A protein surface where helices lie beside a β-strand poses a mixed chemical problem: a binder must satisfy backbone hydrogen bonds, cover nonpolar side chains and accommodate nearby charges. The site examined here, on a bacterial quinol monooxygenase, was of this kind, and the binder was a 126-residue nanobody. All structures and outcomes were computed from predicted complexes and their interfaces, and none was measured.

Target sequence: MKKETIFNLAILEAKAGQQDQLRDALRALVPFTRQEAGCLDYTLFELADKPGTFYMRESFRDQAALDAHFRMPYFKAFEKRFDELLARPLQLVGLKEVP

Starting nanobody: EVQLVESGGGLVQPGGSLRLSCAASGRTLSSLSMAWYRQAPGKGRELVAGINQSGRTVYADSVKGRFTISRDNAKNTLYLQMNSLRPEDTAVYYCAASRLYATSRRGYSPEYMAYWGQGTLVTVSS

Here is the predicted structure of the unmutated complex.
């Protein structure tokens, strides 16, 4: 398989009362993820008109880099908190760049 | 648009094996959670197995140890290896996909699936 940049938009919606906890958990991922050799972008946004809903704009060098990200201890620790923090399953939207 | 096409169904004796395939057209499956469902006559669709974007898998209790879900991103294909088949495994098997990053069986509720195949019949009978 050819190596192609992976662009994703992750969409996370906090359970009622968990908005701050989800925000803190997501903020904690950013510096660790940005240090990964295969991470090209990892930028956290909160919807301006829907507090407690977050977008993570992500890109990785290739699929192997994204797979490595999923195996990181800090990501696995966050994943274990999904039932605590999220109102619904995380959406991971694959994107293609439009030049 | 994602189109999913199942194949590999058929008639098999109890204790036998089959491998189901689900080919996706025009889209990379690696960005999707994928799952197999089955529907016996007069029953609702039930989750058989799921695999998410990270490769994490879930299985229905009734198939654990007998069925294995896998995906081949290079071929854009989802598989279900079914071993030790029983008559109660008789059903139409459906492939489905969603953009959700599912980590448990709850994330594979049928209402979350955005794309469905048309199904392939598996019959387990003497």
């Amino acid at each position: 398989m050819k190596k192609e940049t992976i662009f994703n938009l992750a969409i996370l919606e906090a359970k009622a009362g968990q908005q701050d906890q989800l925000r803190d958990a997501l903020r904690a991922l950013v510096p660790f993820t940005r240090q990964e050799a295969g991470c090209l972008d990892y930028t956290l946004f909160e919807l301006a008109d829907k507090p407690g809903t977050f977008y993570m704009r992500e890109s990785f060098r290739d699929q192997a880099a994204l797979d490595a990200h999923f195996r990181m201890p800090y990501f696995k620790a966050f994943e274990k908190r999904f039932d605590e923090l999220l109102a619904r399953p995380l959406q991971l939207v694959g994107l293609k760049e439009v030049p | 648009e994602v189109q999913l096409v199942e194949s590999g169904g058929g008639l098999v004796q109890p204790g036998g094996s089959l491998r189901l395939s689900c080919a996706a057209s025009g889209r990379t499956l690696s960005s999707l959670s994928m799952a197999w469902y089955r529907q016996a006559p007069g029953k609702g669709r039930e989750l058989v197995a799921g695999i998410n974007q990270s490769g994490r898998t879930v299985y229905a209790d009734s198939v654990k140890g007998r069925f294995t879900i896998s995906r081949d991103n290079a071929k854009n294909t989802l598989y279900l290896q079914m071993n030790s088949l029983r008559p109660e495994d008789t059903a139409v098997y459906y492939c489905a996909a969603s953009r959700l990053y599912a980590t448990s069986r709850r994330g594979y509720s049928p209402e979350y699936m955005a794309y469905w195949g048309q199904g392939t019949l598996v019959t387990v009978s003497s």

Numbering runs sequentially along each chain, without an antibody scheme. Initially, the binder's CDR3 formed backbone hydrogen bonds from R99 to target L92 and from Y101 to target L90, with the Y101 ring among target F70, F75, E79, F82 and L90. In CDR2, Q53 and S54 touched target L92 and F70, respectively, and R56 formed a salt bridge with target E79. Each round was compared with the baseline, the best design up to that point.

## Round 1: Q53L/L100I

The predicted effect of Q53L/L100I was reduced target engagement, and the starting design remained the baseline. Binder position 53 still met target L92, position 100 still met target P89 and Q91, and binder R99 gained contact with L92. These contacts did not explain the loss.

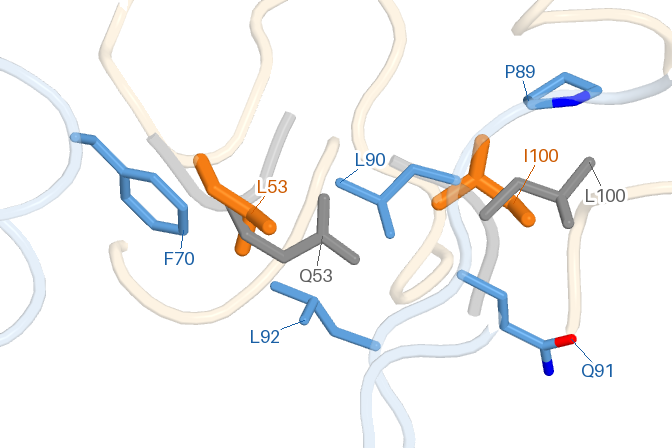
Q53L/L100I, with old side chains in gray, new ones in orange, and target F70, P89, L90, Q91 and L92 in blue. In every panel, a dashed line is a polar contact in that particular model; a bond that most other predictions lack is treated as absent in the text.

## Round 2: S30N/R99K

The affinity of S30N/R99K was estimated to be below the baseline's, and the pair was dropped. In CDR1, N30 hydrogen-bonded to target Q63, which serine had only grazed. Binder K99 kept the backbone bond but lost arginine's hydrogen bond to target Q91 and its contact with V93. Those losses may have outweighed the gain, although neither edit was tested alone.

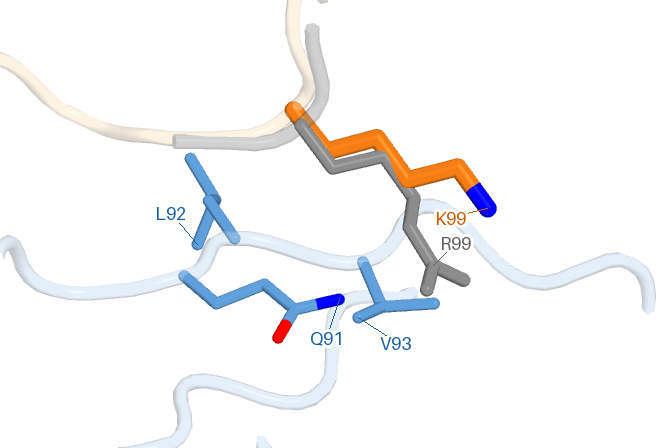
R99K beside target Q91, L92 and V93.

## Round 3: Y101F

Under Y101F, predicted affinity went up, and the edit entered the baseline. Removing the hydroxyl cost a hydrogen bond to target E79, but the ring kept its neighbors and the backbone bond persisted. This largely nonpolar pocket plausibly did not repay the cost of stripping water from a hydroxyl. Elsewhere, binder T28 and S30 gained contacts with target Q63 and L66, while binder Q53 and R99 drew away from target L92 and V93, respectively.

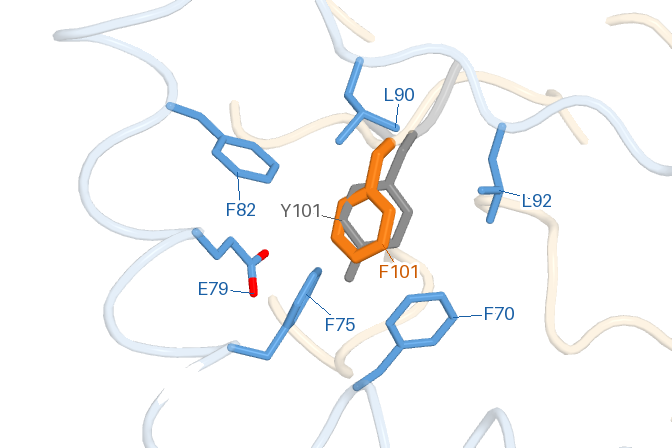
Y101F among target F70, F75, E79, F82, L90 and L92.

## Round 4: L100F

L100F appeared to leave modelled binding about the same and was not adopted in this round. The ring lay against target P89 and Q91, as leucine had. New contacts from binder Q53 and F101 to target L92, and from binder Y112 to target P89, brought no clear benefit.

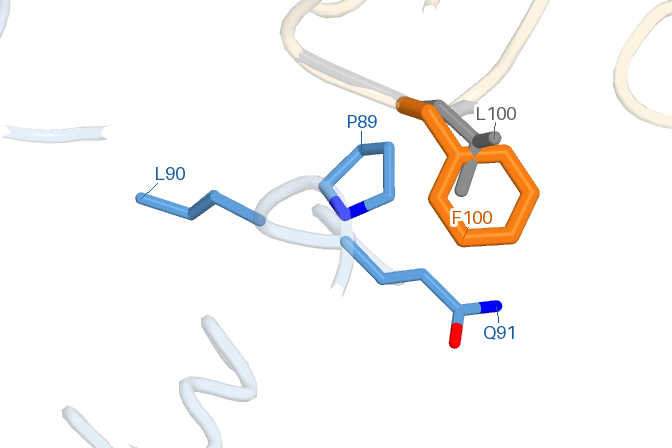
L100F beside target P89, L90 and Q91.

## Round 5: R99Y

The prediction flagged R99Y as possibly neutral for affinity, so the baseline stood. Tyrosine preserved the backbone bond to target L92 and also rested against that residue, while binder T28 lost its hydrogen bond to target Q63. Such tolerance was consistent with a position that engaged largely through its main chain.

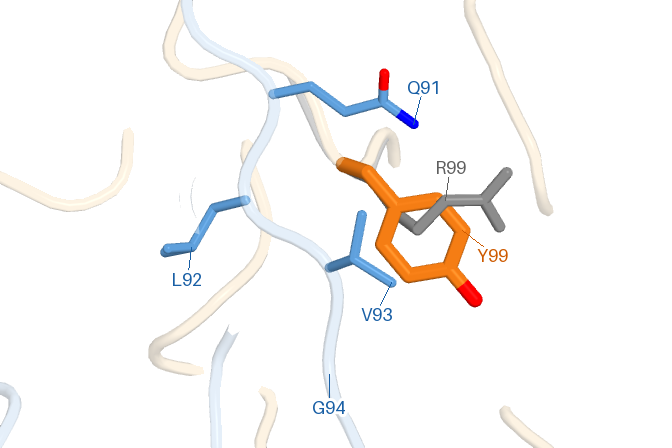
R99Y along target Q91, L92, V93 and G94.

## Round 6: T28S

Following T28S, computed affinity was maintained, and threonine stayed. Serine kept the hydrogen bond from CDR1 to target Q63 but gave up the accompanying packing, suggesting that threonine's methyl group contributed little.

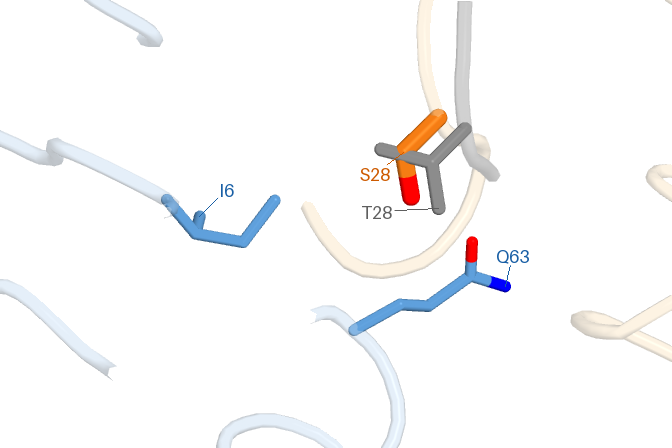
T28S near target I6 and Q63.

## Round 7: F101L

F101L reduced predicted engagement and was discarded. Leucine retained the backbone bond and still reached target F70, F75, E79 and L90, but no longer F82. Binder T28 and S30 also lost their contacts with target Q63 and L66. Hydrophobicity alone seemed insufficient, with the larger, flat ring probably filling the pocket better.

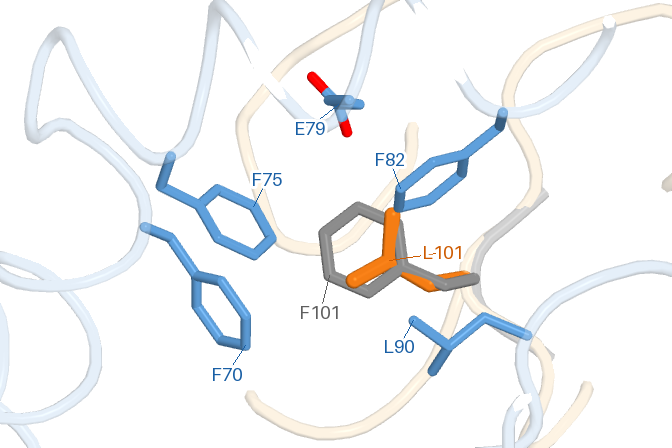
F101L among target F70, F75, E79, F82 and L90.

## Round 8: T28E

The T28E variant's affinity was estimated to be close to that of the baseline, which was retained. Glutamate lost both the hydrogen bond and the packing with target Q63, and came near the like charge of target E4. That neither change carried a clear cost suggested a peripheral role for position 28.

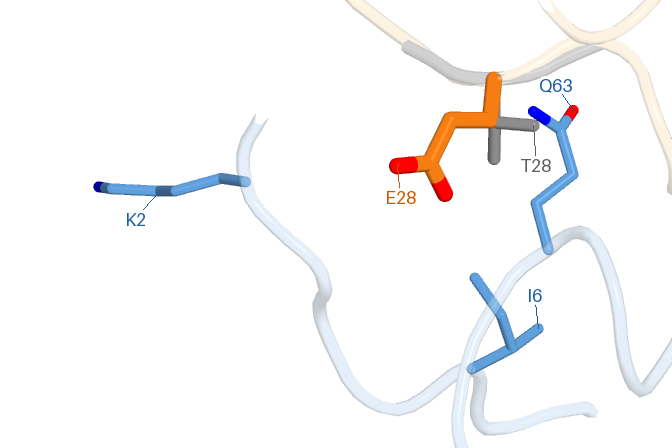
T28E near target K2, I6 and Q63.

## Round 9: A102L

With A102L, expected affinity rose, and the edit was carried forward. Alanine had made no steady contact, whereas leucine reached from CDR3 to target P89, probably burying more of the proline's nonpolar ring. Binder Q53 also regained target L92, and the improvement came despite the loss of a hydrogen bond between binder T103 and target D83.

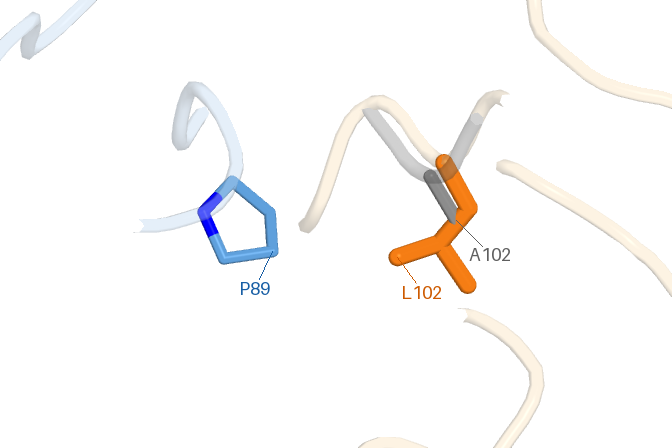
A102L beside target P89.

## Round 10: S30R/R99G

S30R/R99G appeared to impair modelled binding and was set aside. Binder S30 had hydrogen-bonded to target Q63 and D67 and touched L66. Arginine traded these interactions for a salt bridge with D67, but approached the positive charge of target R71. Binder G99 kept the backbone bond, though glycine may have loosened the loop. Binder S31, Q53 and framework N73 lost links to target N8, L92 and Q63, respectively. Neither edit could be blamed alone.

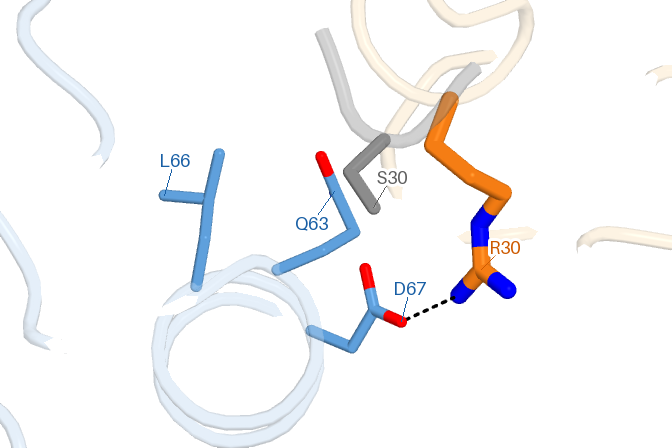
S30R near target Q63, L66 and D67.

## Round 11: R99I/F101H

The prediction flagged a large affinity loss for R99I/F101H, and the pair was rejected. Binder I99 lost the backbone bond to target L92 and only brushed the strand. Binder H101 hydrogen-bonded to target E79 but placed a smaller, polar ring in the pocket, and CDR1 lost contacts with target N8, Q63 and L66. Weaker strand pairing and a poorer pocket match could both have contributed.

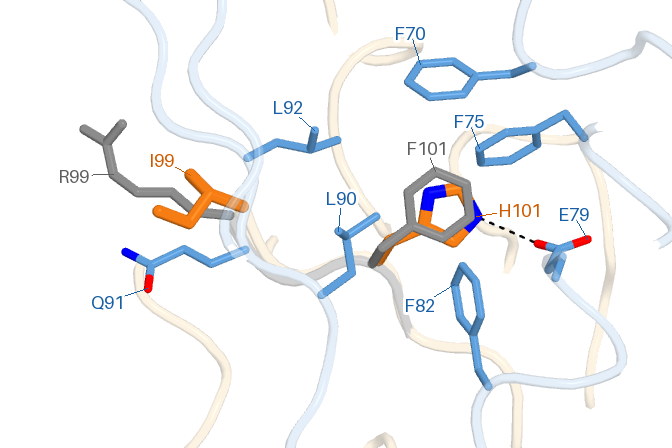
R99I/F101H with target F70, F75, E79, F82 and L90 to L92.

## Round 12: R99E

Following R99E, computed affinity increased, giving a new baseline. Arginine had by then held only the backbone bond to target L92. Glutamate kept it and added a hydrogen bond to target Q91, whose amide can donate to a carboxylate. This may have accounted for the gain, even as binder S30 lost its packing against target Q63.

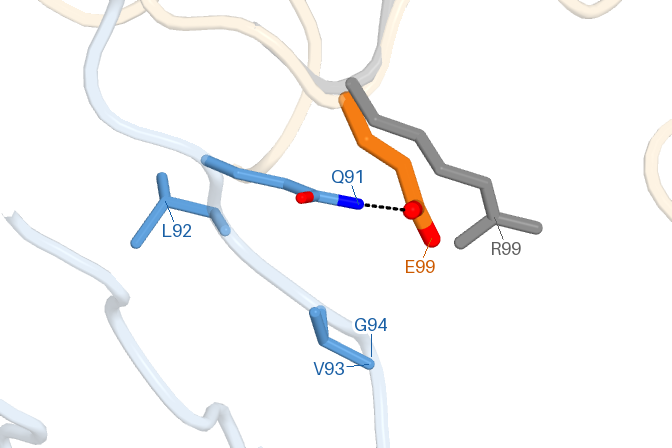
R99E along target Q91, L92, V93 and G94.

## Round 13: F101Y

The predicted effect of F101Y was sharply reduced engagement, so phenylalanine stayed. Tyrosine recovered the hydrogen bond to target E79 but lost a contact with target L92. Binder T28, S30 and S31 also lost hydrogen bonds to target Q63, D67 and N8. The result agreed with round 3 and suggested that the hydroxyl affected the seating of CDR1 as well.

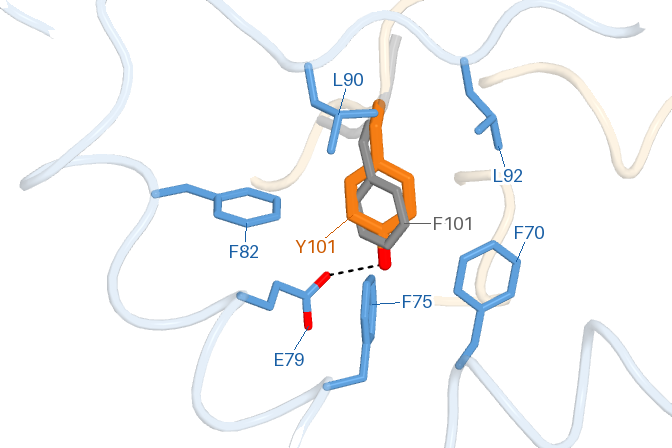
F101Y among target F70, F75, E79, F82, L90 and L92.

## Round 14: S30I/E99W

The affinity of S30I/E99W was estimated to be lower than the baseline's, and neither edit was kept. Binder I30 merely skimmed target Q63, losing serine's bond to D67 and contact with L66, while binder W99 kept the backbone bond but not the one to target Q91. Binder S31, Q53 and N73 lost the same links as in round 10. Both edits removed a polar interaction, so their shares remained unresolved.

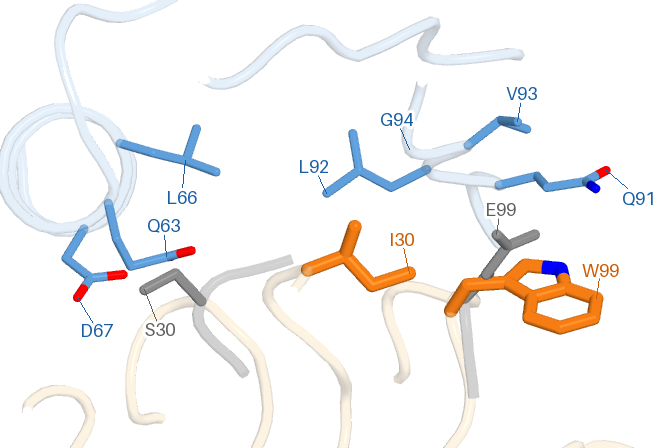
S30I/E99W with target Q63, L66, D67 and Q91 to G94.

## Round 15: S31T

Under S31T, predicted affinity held steady, and serine was retained. This CDR1 position exchanged a hydrogen bond to target N8 for contact with target L92, apparently an even trade between polar and nonpolar interactions.

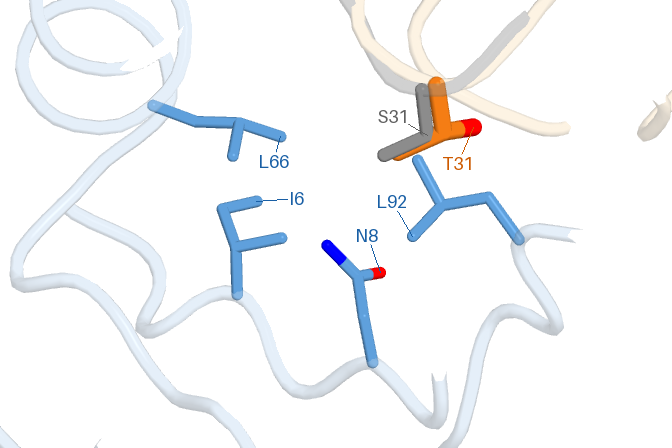
S31T near target I6, N8, L66 and L92.

## Round 16: L32F/L100F

L32F/L100F appeared to improve modelled binding, and both edits were adopted. Position 32 in CDR1 made no steady target contact before or after, and F100 covered target P89 and Q91 as leucine had. Binder Y112 gained target P89, whereas binder T28 and N73 lost hydrogen bonds to target Q63 and binder F101 lost target L92. The contacts offered no clear explanation. Since L100F alone had been neutral on an earlier baseline, F32 may have helped to shape the loops, but it was never tested separately.

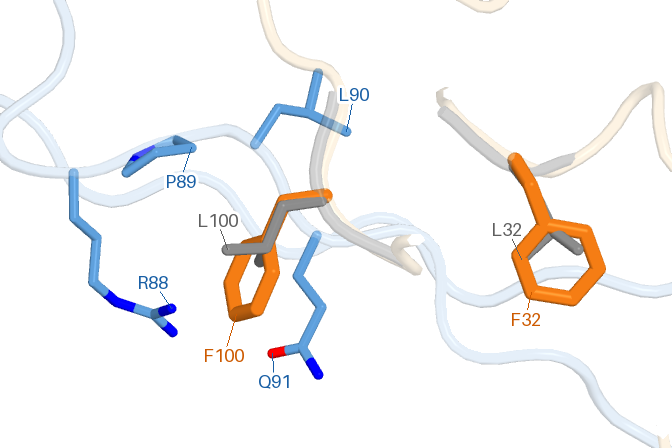
L32F/L100F with target R88, P89, L90 and Q91.

## Round 17: Y112F

Y112F was flagged as possibly making no difference to predicted affinity, and tyrosine remained. Either ring at this CDR3 position leaned against target P89, implying that the hydroxyl was dispensable.

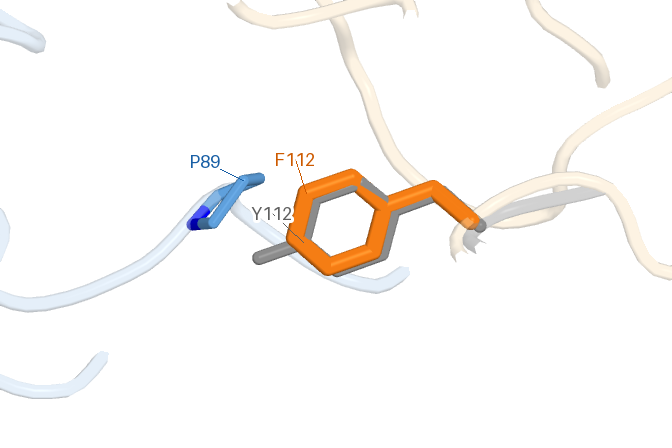
Y112F beside target P89.

## The resulting design and the target's preferences

The best design was that of round 16, which carried L32F/R99E/L100F/Y101F/A102L. It was predicted to bind far better than the starting nanobody, with a confidently modelled interface.

Final nanobody: EVQLVESGGGLVQPGGSLRLSCAASGRTLSSFSMAWYRQAPGKGRELVAGINQSGRTVYADSVKGRFTISRDNAKNTLYLQMNSLRPEDTAVYYCAASEFFLTSRRGYSPEYMAYWGQGTLVTVSS

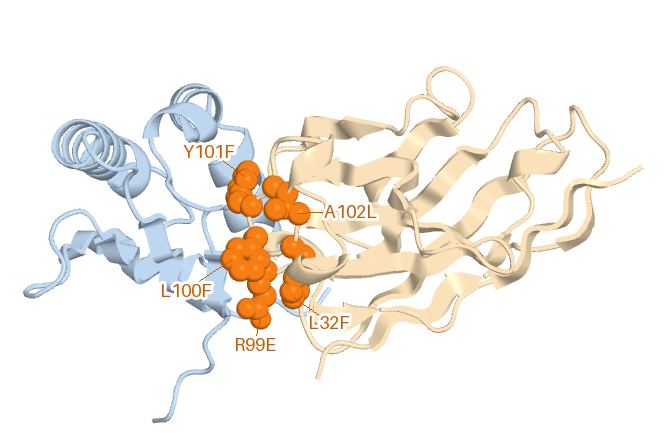
The final complex, with the target in pale blue, the binder in pale orange and the side chains that differ from the start as orange spheres.

The predictions favored a CDR3 held by backbone hydrogen bonds from positions 99 and 101 to target L92 and L90, with phenylalanine at 101 in the pocket lined by target F70, F75, E79, F82 and L90. Tyrosine and leucine were both poorer there, as was a pair containing histidine. Glutamate did best at binder position 99, although its bond to target Q91 was absent from the final model. Around target P89, the preference was for nonpolar cover: leucine at binder position 102, phenylalanine at 100 together with phenylalanine at 32, and either tyrosine or phenylalanine at 112.

In CDR1, positions 28 and 31 tolerated the edits tried, while the models favored keeping a small, polar serine at 30, beside target L66 and D67. Every replacement there fared worse, though always alongside an edit at 99. Overall, the predictions argued against putting polar groups into the pocket to reach target E79, shrinking the side chain that filled it, or disturbing the backbone pairing beside it.